What improves a minibinder against a mycobacterial WXG100 protein

The starting design is a minibinder that lays one helix and the edge of a small sheet along its largely helical target, a WXG100 family type VII secretion protein from Mycobacteriaceae. All structures and binding effects here are computed rather than measured, and may be mistaken.

Target sequence: MGTGSDDAYTVDLDALDSLIDHMARFTRATDTNVDNIEAFVASMPWQGATEQAHKHWQAQWRSGVEDLQDGLRKIREGAKTAHENYSSAIKANLKMWEQ

Starting design: MKKKLIIKLEIDTDSLSEDDDDDFVDIYLKLFIKYIDKMRKYFEEYLKFLKENNPDKIEIEYEDDDDDFIITVTLKDD

Folding the sequences together gives this model.
Amino acid sequence: MGTGSDDAYTVDLDALDSLIDHMARFTRATDTNVDNIEAFVASMPWQGATEQAHKHWQAQWRSGVEDLQDGLRKIREGAKTAHENYSSAIKANLKMWEQ
Amino acid sequence: MKKKLIIKLEIDTDSLSEDDDDDFVDIYLKLFIKYIDKMRKYFEEYLKFLKENNPDKIEIEYEDDDDDFIITVTLKDD
């Protein structure tokens, strides 16, 4: 039946780095997708009051996308902070053993 | 003239699949996946709005590849 060492979380800092990088790449891709959507919509043959209503909806949609991107930025910042904290704790422990 | 919009949400599952033993990385991975799903649904909602207001002029095609979720929007020039 297992050892007593299974009750602690482990951290793979390289895997966390890879995940943080993937979050950054996804954020950049999302920015590109938003720009492409807005260019596509600008090329559509809207007419009259329908165009004005659509522009209003597009502005609200853009604001919602920005809120979602802020959420990912916060998740990514949290992961970076965890990476820094664990890296610092590892270095401090190694320094203790060097005496 | 036919105009296309391609929305590509790239997910590199190879780099994400290496952390099955790390509970801390798994927490952030699950948060990221939930964010991806919300962003996908938010784009789909807007594209459905475009289709509903332009039913004869817009075609939407969804493609779910292993590494990518792709939405193709075609504007018909009729």
């Amino acid at each position: 039946m297992g050892t007593g060492s299974d009750d602690a979380y482990t951290v793979d800092l390289d895997a966390l780095d890879s995940l943080i990088d993937h979050m950054a790449r996804f954020t950049r891709a999302t920015d590109t997708n938003v720009d492409n959507i807005e260019a596509f919509v600008a090329s559509m043959p809207w007419q009259g009051a329908t165009e004005q209503a659509h522009k209003h909806w597009q502005a609200q949609w853009r604001s919602g996308v920005e809120d979602l991107q802020d959420g990912l930025r916060k998740i990514r910042e949290g992961a970076k902070t965890a990476h820094e904290n664990y890296s610092s704790a590892i270095k401090a422990n190694l320094k203790m053993w060097e005496q | 003239m036919k105009k296309k919009l391609i929305i590509k949400l790239e997910i590199d599952t190879d780099s994400l699949s290496e952390d099955d033993d790390d509970d801390f990385v798994d927490i952030y991975l699950k948060l990221f996946i939930k964010y991806i799903d919300k962003m996908r649904k938010y784009f789909e909602e807007y594209l459905k709005f475009l289709k509903e207001n332009n039913p004869d002029k817009i075609e939407i095609e969804y493609e779910d590849d292993d590494d990518d979720f792709i939405i193709t929007v075609t504007l018909k020039d009729d």

The binder's helix runs from Phe24, beside target Leu16 and Ala82, to Leu50, beside target Trp46. Its first strand follows target Phe26, Asn33 and Phe40. Each variant makes substitutions in the best design so far and is compared with it; unless replaced, that design carries forward.

1. Q: What follows from changing glutamate 10 to isoleucine in the first strand and leucine 75 to tyrosine in the third? A: The pair is predicted to weaken binding greatly. Glu10 only grazes the target, while Leu75 rests on target Phe40 and Met44. Tyrosine may be too bulky there, but the variant has no reliable pose to show it.

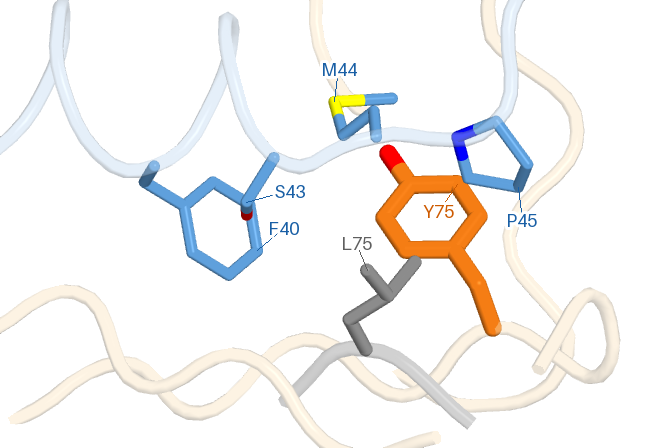
Leucine 75 to tyrosine, overlaid on the earlier pose near target Phe40 and Met44, with the old side chain gray, the new orange and target residues blue. These views use one predicted model apiece and draw its polar contacts as dashes; a bond that most other predictions lack is treated as absent in the text.

2. Q: How do phenylalanine 24 to arginine and tyrosine 35 to methionine, both helical, fare? A: The variant is probably inferior by the score. Arg24 gives up the ring's packing on target Leu16, Ala82 and Tyr86. Met35 keeps target Leu68 but loses Phe26, Gln69 and Leu72, so reduced nonpolar contact is a plausible cause.

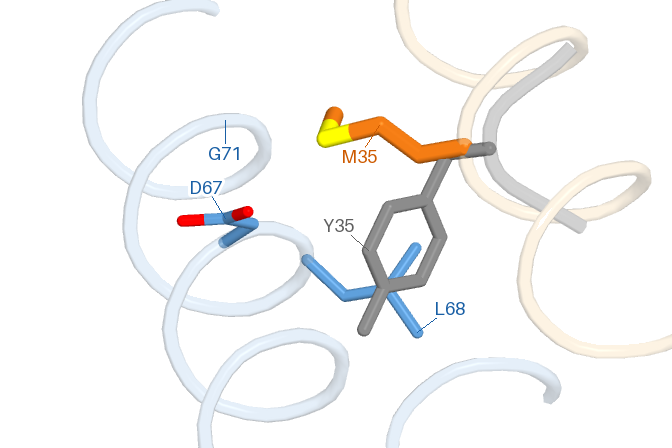
Tyrosine 35 to methionine near target Asp67 and Leu68, with the old binder overlaid on the new pose.

3. Q: What about lysine 8 to alanine in the first strand, with valine 25 to isoleucine in the helix? A: Binding is predicted to weaken. Lys8 hydrogen-bonds to target Asn33 through its backbone, and Val25 touches target Ala15 and Leu16. With no trustworthy new pose, the cause is unclear.

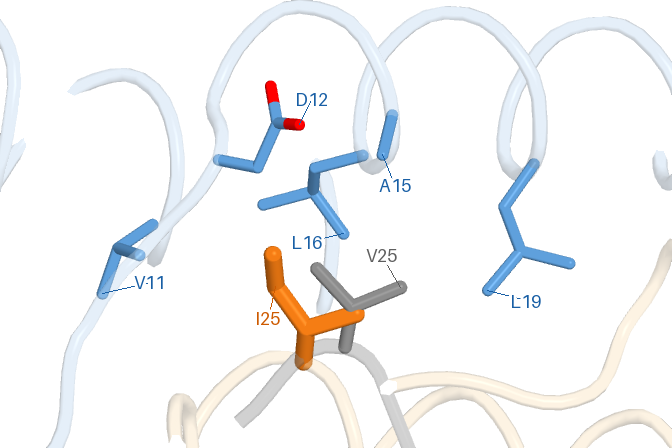
Valine 25 to isoleucine, overlaid on the earlier pose near target Ala15 and Leu16.

4. Q: What comes of leucine 9 to phenylalanine in the first strand and phenylalanine 24 to asparagine in the helix? A: The score is essentially unchanged. Phe9 meets target Phe26 as leucine does, while Asn24 makes no lasting contact. The binder shifts and its Phe32 gains target Leu68 and Ile75, perhaps compensating.

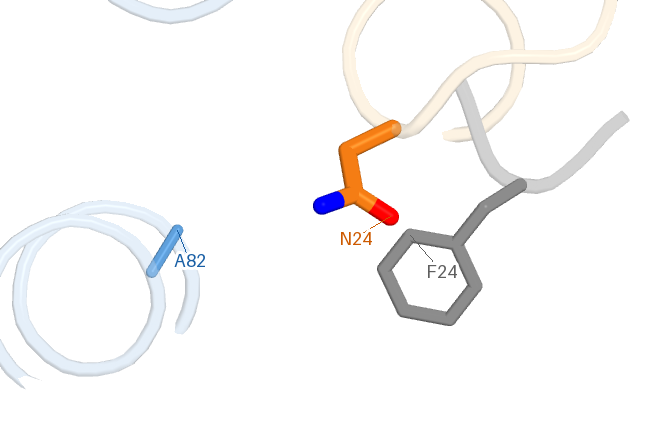
Phenylalanine 24 to asparagine near target Ala82, with the old binder overlaid on the new pose.

5. Q: How does the helix take tyrosine 35 to arginine and tyrosine 46 to tryptophan? A: Predicted binding stays about level. In a shifted pose, Arg35 trades nonpolar packing for a hydrogen bond to the backbone of target Asp67. Trp46 retains most of tyrosine's contacts, including the hydrogen bond to target His54, as another large polar aromatic might.

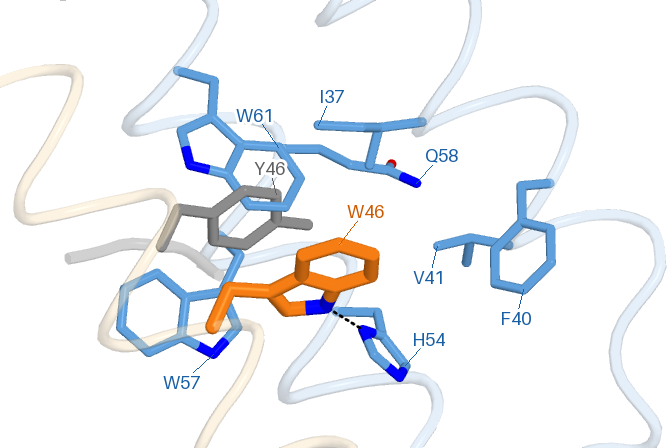
Tyrosine 46 to tryptophan among target Ile37, His54, Trp57 and Trp61.

6. Q: What happens with aspartate 22 to glutamate in a loop and leucine 31 to glutamine in the helix? A: This variant is inferior by the score, and its pose is uncertain. Asp22 hydrogen-bonds to the backbone of target Asp12, and Leu31 touches target Ile75. Lengthening the first or making the second polar could spoil the fit.

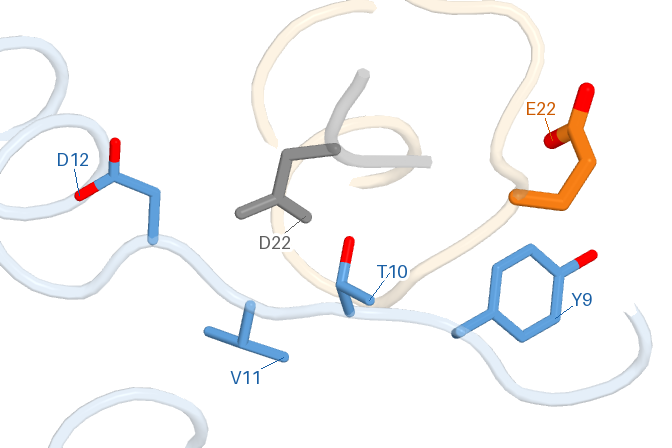
Aspartate 22 to glutamate, overlaid on the earlier pose near target Val11 and Asp12.

7. Q: Where do the helix substitutions phenylalanine 32 to glutamine and tyrosine 46 to valine lead? A: They are predicted to weaken binding sharply, and no dependable pose emerges. Phe32 sits among target Leu19, Met23, Phe26 and Leu72, and Tyr46 among target Ile37, His54, Trp57 and Trp61. Removing both rings probably leaves these surfaces poorly covered.

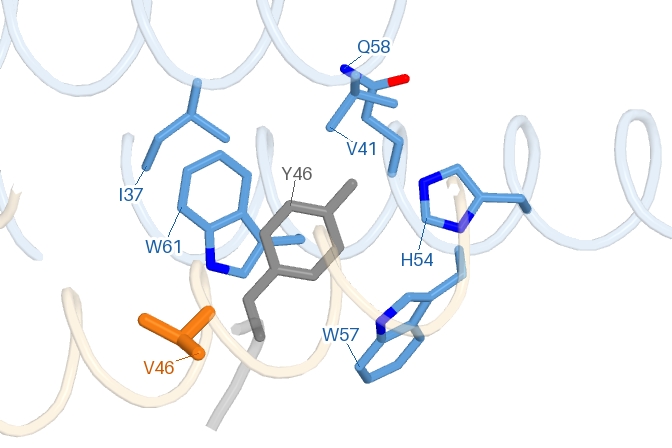
Tyrosine 46 to valine, overlaid on the earlier pose near target His54, Trp57 and Trp61.

8. Q: What is the effect of lysine 8 to leucine in the first strand and leucine 16 to glutamate in a loop? A: The score hardly moves. Leu8 only brushes target Asn33, without the backbone hydrogen bond, and Glu16 leaves target Leu19 and His22. New packing by binder Ile11 and Phe32 may offset these losses.

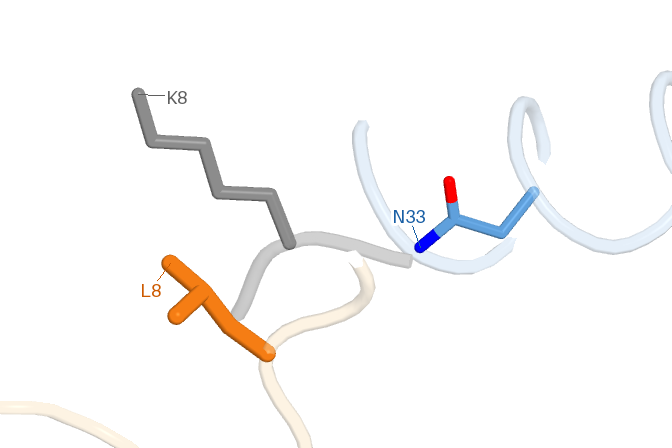
Lysine 8 to leucine beside target Asn33.

9. Q: How do the helix neighbours tyrosine 35 to phenylalanine and isoleucine 36 to valine compare? A: Binding is predicted to be much the same. Phe35 still covers target Leu68 and Leu72, and Val36 still reaches target Phe26. The lost hydroxyl and methyl groups seem dispensable here.

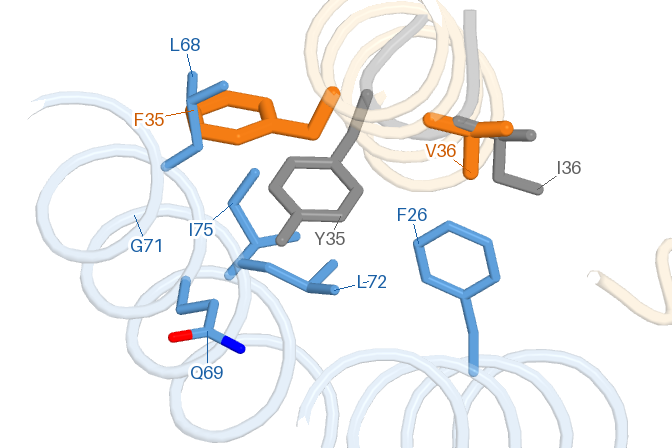
Tyrosine 35 to phenylalanine and isoleucine 36 to valine near target Phe26, Leu68 and Leu72.

10. Q: What results from lysine 3 to glutamate in the first strand and aspartate 22 to isoleucine in a loop? A: Together they are predicted to weaken binding. Lys3 touches target Ser43, and isoleucine's side chain cannot reproduce aspartate's hydrogen bond to target Asp12. The new pose is too uncertain to test that explanation.

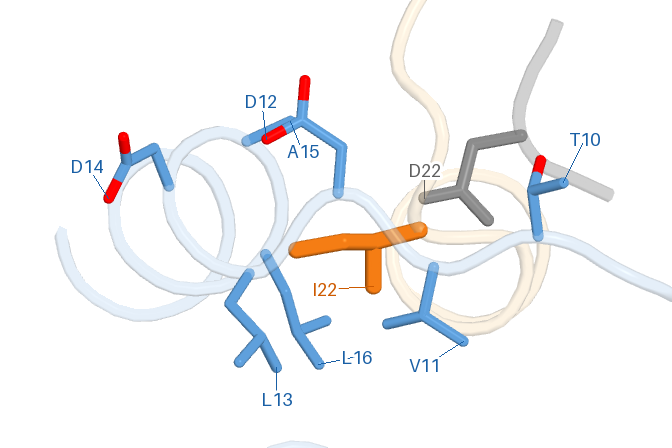
Aspartate 22 to isoleucine, overlaid on the earlier pose near target Val11 and Asp12.

11. Q: What about phenylalanine 49 to lysine in the helix and asparagine 54 to phenylalanine in the following loop? A: The pair is predicted to strengthen binding greatly and becomes the best design so far. Asn54 touches only target Trp46, whereas Phe54 spreads over Met44, Pro45 and Trp46, a nonpolar loop suited to a ring. Lys49 keeps target Trp57 but loses His54, and binder Glu10 gains a salt bridge to target Arg25. The added loop packing may explain the gain, though neither substitution is tested alone.

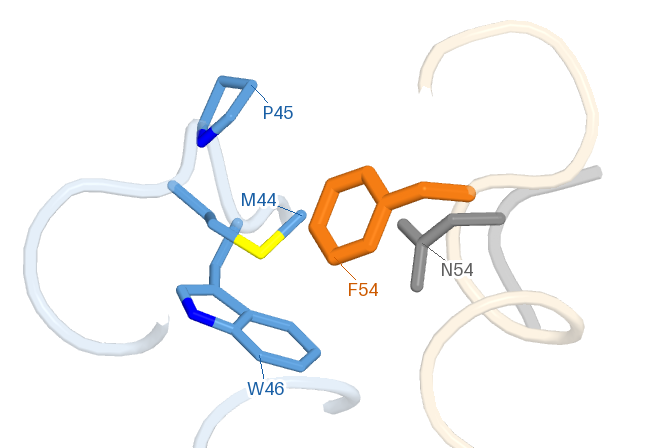
Asparagine 54 to phenylalanine beside target Met44, Pro45 and Trp46.

12. Q: How does the updated design take tyrosine 35 to arginine in the helix and leucine 75 to glutamate in the third strand? A: The result is far inferior by the score. Arg35 leaves the nonpolar patch and pairs with target Asp70, close to the like-charged Lys74. Glu75 puts a charge against target Phe40, and binder Glu10 loses its salt bridge. Since Arg35 is tolerated in variant 5, Glu75 is a suspect, although the background differs.

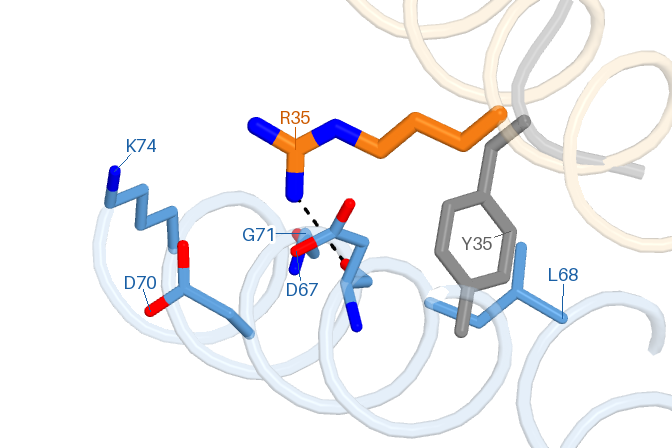
Tyrosine 35 to arginine near target Asp67, Asp70 and Lys74, with the old binder overlaid on the new pose.

13. Q: What follows from phenylalanine 32 to leucine and tyrosine 46 to glutamate in the helix? A: Predicted binding is roughly unchanged. Leu32 retains only target Met23, while Glu46 lies on target Trp57 and Trp61 and hydrogen-bonds to Gln60. The contacts do not explain why losing so much packing costs so little.

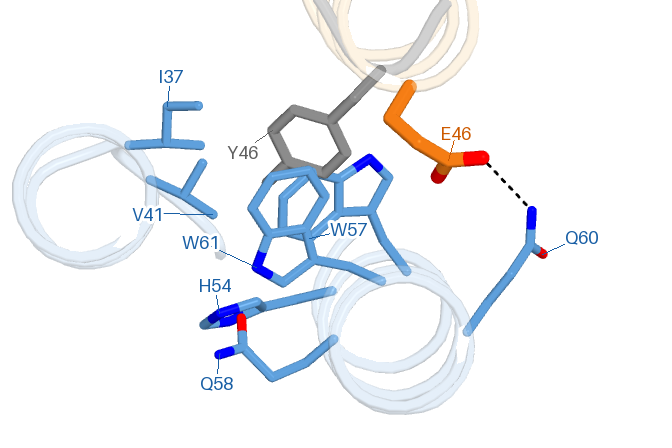
Tyrosine 46 to glutamate near target Trp57, Gln60 and Trp61.

14. Q: What comes of leucine 9 to tyrosine in the first strand and leucine 16 to tyrosine in a loop? A: This variant is superior by the score and takes over as the best design so far. Tyr9 keeps target Phe26, adds Ala29 and Thr30, and hydrogen-bonds to Thr30. Where leucine only grazes target Leu19, Tyr16 lies against Leu19 and Ser18 and hydrogen-bonds to the latter's backbone. A ring with a hydroxyl appears to suit these partly polar surfaces, though the credit cannot be divided.

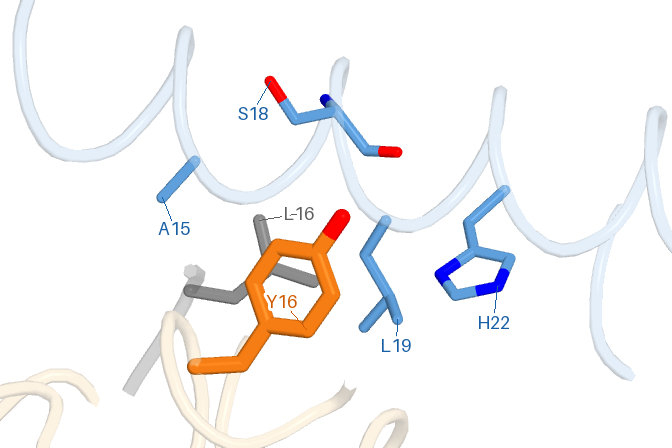
Leucine 16 to tyrosine beside target Ser18 and Leu19.

15. Q: How do valine 25 to threonine in the helix and isoleucine 58 to leucine in the second strand fare? A: They are about even with their parent by the score. Thr25 touches target Ala15 as valine does, and Leu58 keeps target Met44 while adding Phe40. Similar sizes probably preserve the fit.

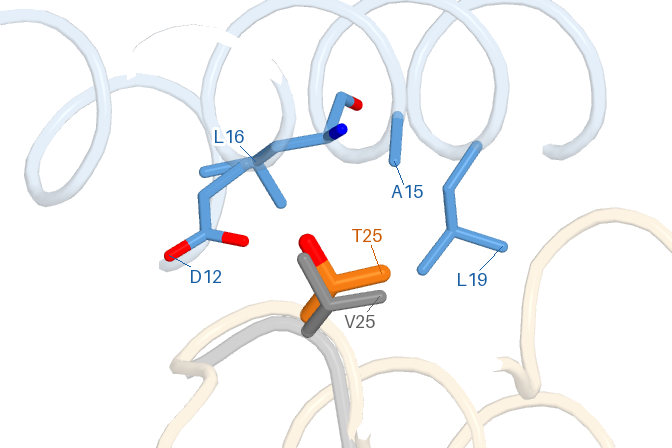
Valine 25 to threonine near target Ala15.

16. Q: What happens with tyrosine 9 to isoleucine in the first strand and tyrosine 35 to arginine in the helix? A: Binding is predicted to weaken markedly. Ile9 keeps only target Phe26, losing the hydrogen bond to Thr30. Arg35 forms salt bridges with target Asp67 and Asp70 but abandons Phe26, Leu68 and Leu72. The pose shifts and first-strand contacts are lost, for which the new charge pairs apparently cannot compensate.

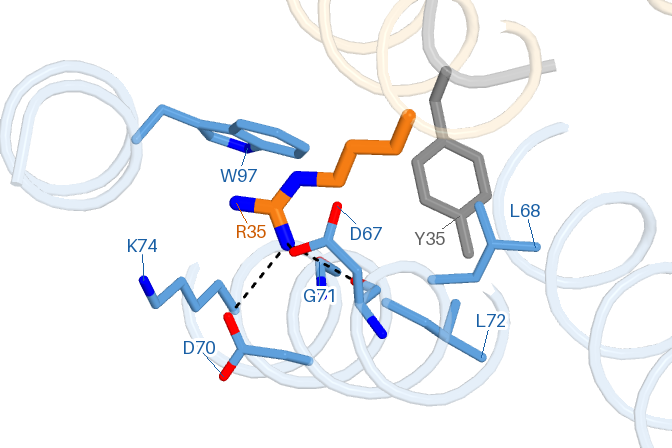
Tyrosine 35 to arginine near target Asp67, Asp70 and Lys74.

17. Q: What is the effect of tyrosine 35 to isoleucine and phenylalanine 43 to leucine in the helix? A: Little change in binding is predicted. Ile35 gives up tyrosine's contacts for target Ile75, and Leu43 only skims target Ile37 and Trp61. Both remain nonpolar, but the contacts leave this tolerance largely unexplained.

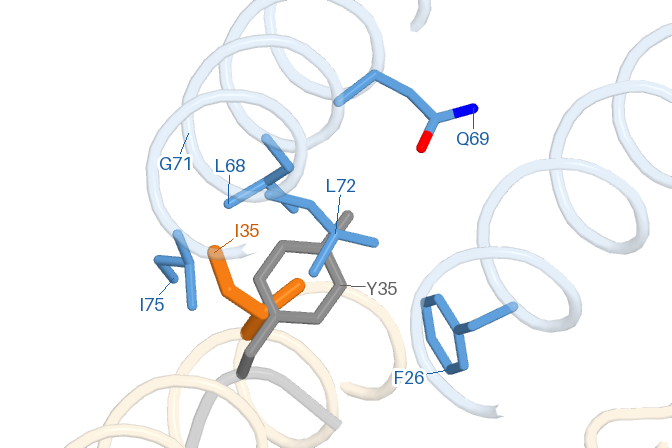
Tyrosine 35 to isoleucine near target Leu68, Leu72 and Ile75.

18. Q: Where do tyrosine 16 to leucine in a loop and methionine 39 to tyrosine in the helix lead? A: The variant is inferior by the score. Leu16 still touches target Ser18 and Leu19 but loses the hydrogen bond. Tyr39 adds target Leu72 and hydrogen bonds to Leu68 and Gln69, yet binder Tyr35 leaves target Phe26 and binder Glu10 loses its salt bridge. The larger residue may displace useful contacts.

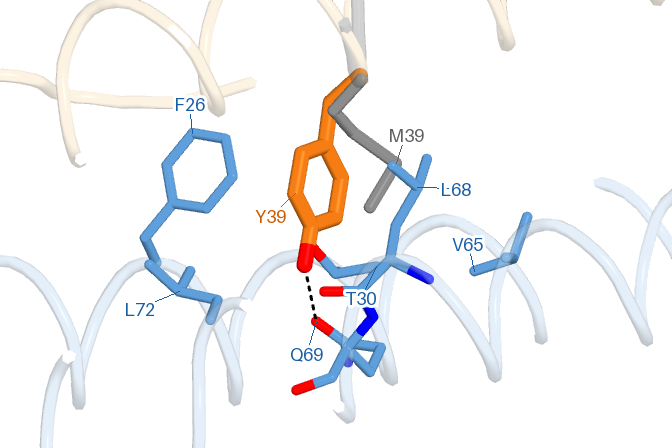
Methionine 39 to tyrosine among target Phe26, Thr30, Leu68 and Gln69.

19. Q: What about lysine 3 to asparagine and isoleucine 7 to phenylalanine in the first strand? A: They are predicted to weaken binding. Asn3 loses lysine's faint contact with target Phe40 and Ser43, while Phe7 meets the same target Asn33 and Ile37 as isoleucine. Binder Lys8 loses its backbone hydrogen bond and binder Phe43 leaves target Ile37, suggesting crowding by the new ring.

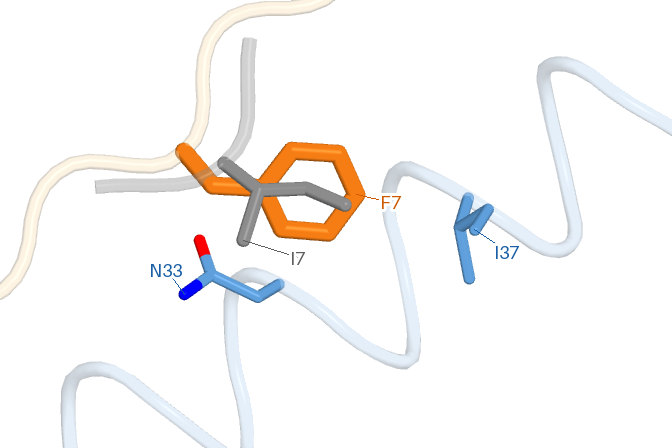
Isoleucine 7 to phenylalanine beside target Asn33 and Ile37.

The best design overall is variant 14, carrying Tyr9, Tyr16, Lys49 and Phe54. It is far superior to the start by the score, with a confidently modelled interface.

Final design: MKKKLIIKYEIDTDSYSEDDDDDFVDIYLKLFIKYIDKMRKYFEEYLKKLKENFPDKIEIEYEDDDDDFIITVTLKDD

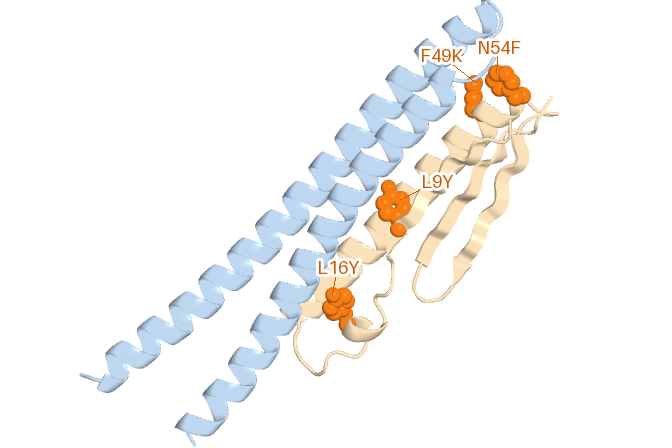
The final complex, with the target pale blue, the binder pale orange and side chains that differ from the start as orange spheres.

The predictions favor a broad nonpolar face with hydrogen bonds at its edges. Binder Phe32, Tyr35 and Met39 cover the patch around target Phe26, Leu68 and Leu72, while binder Tyr42, Phe43 and Tyr46 surround target Trp61. Several of these rings can be replaced in particular combinations, and nonpolar residues serve at position 35. The gains come with an aromatic at binder position 54, against the target's Met44 to Trp46 loop, alongside Lys49, and with tyrosines at 9 and 16 that reach target Thr30 and Ser18. Both gains also retain binder Glu10, which pairs with target Arg25.

The predictions also favor keeping aliphatic side chains at binder positions 7 and 75, aspartate at 22 and methionine at 39. They caution against bulk or charge at 75, glutamine at 32 combined with valine at 46, and counting on salt bridges from arginine at 35. Because every variant pairs two substitutions, each single-position preference remains an inference.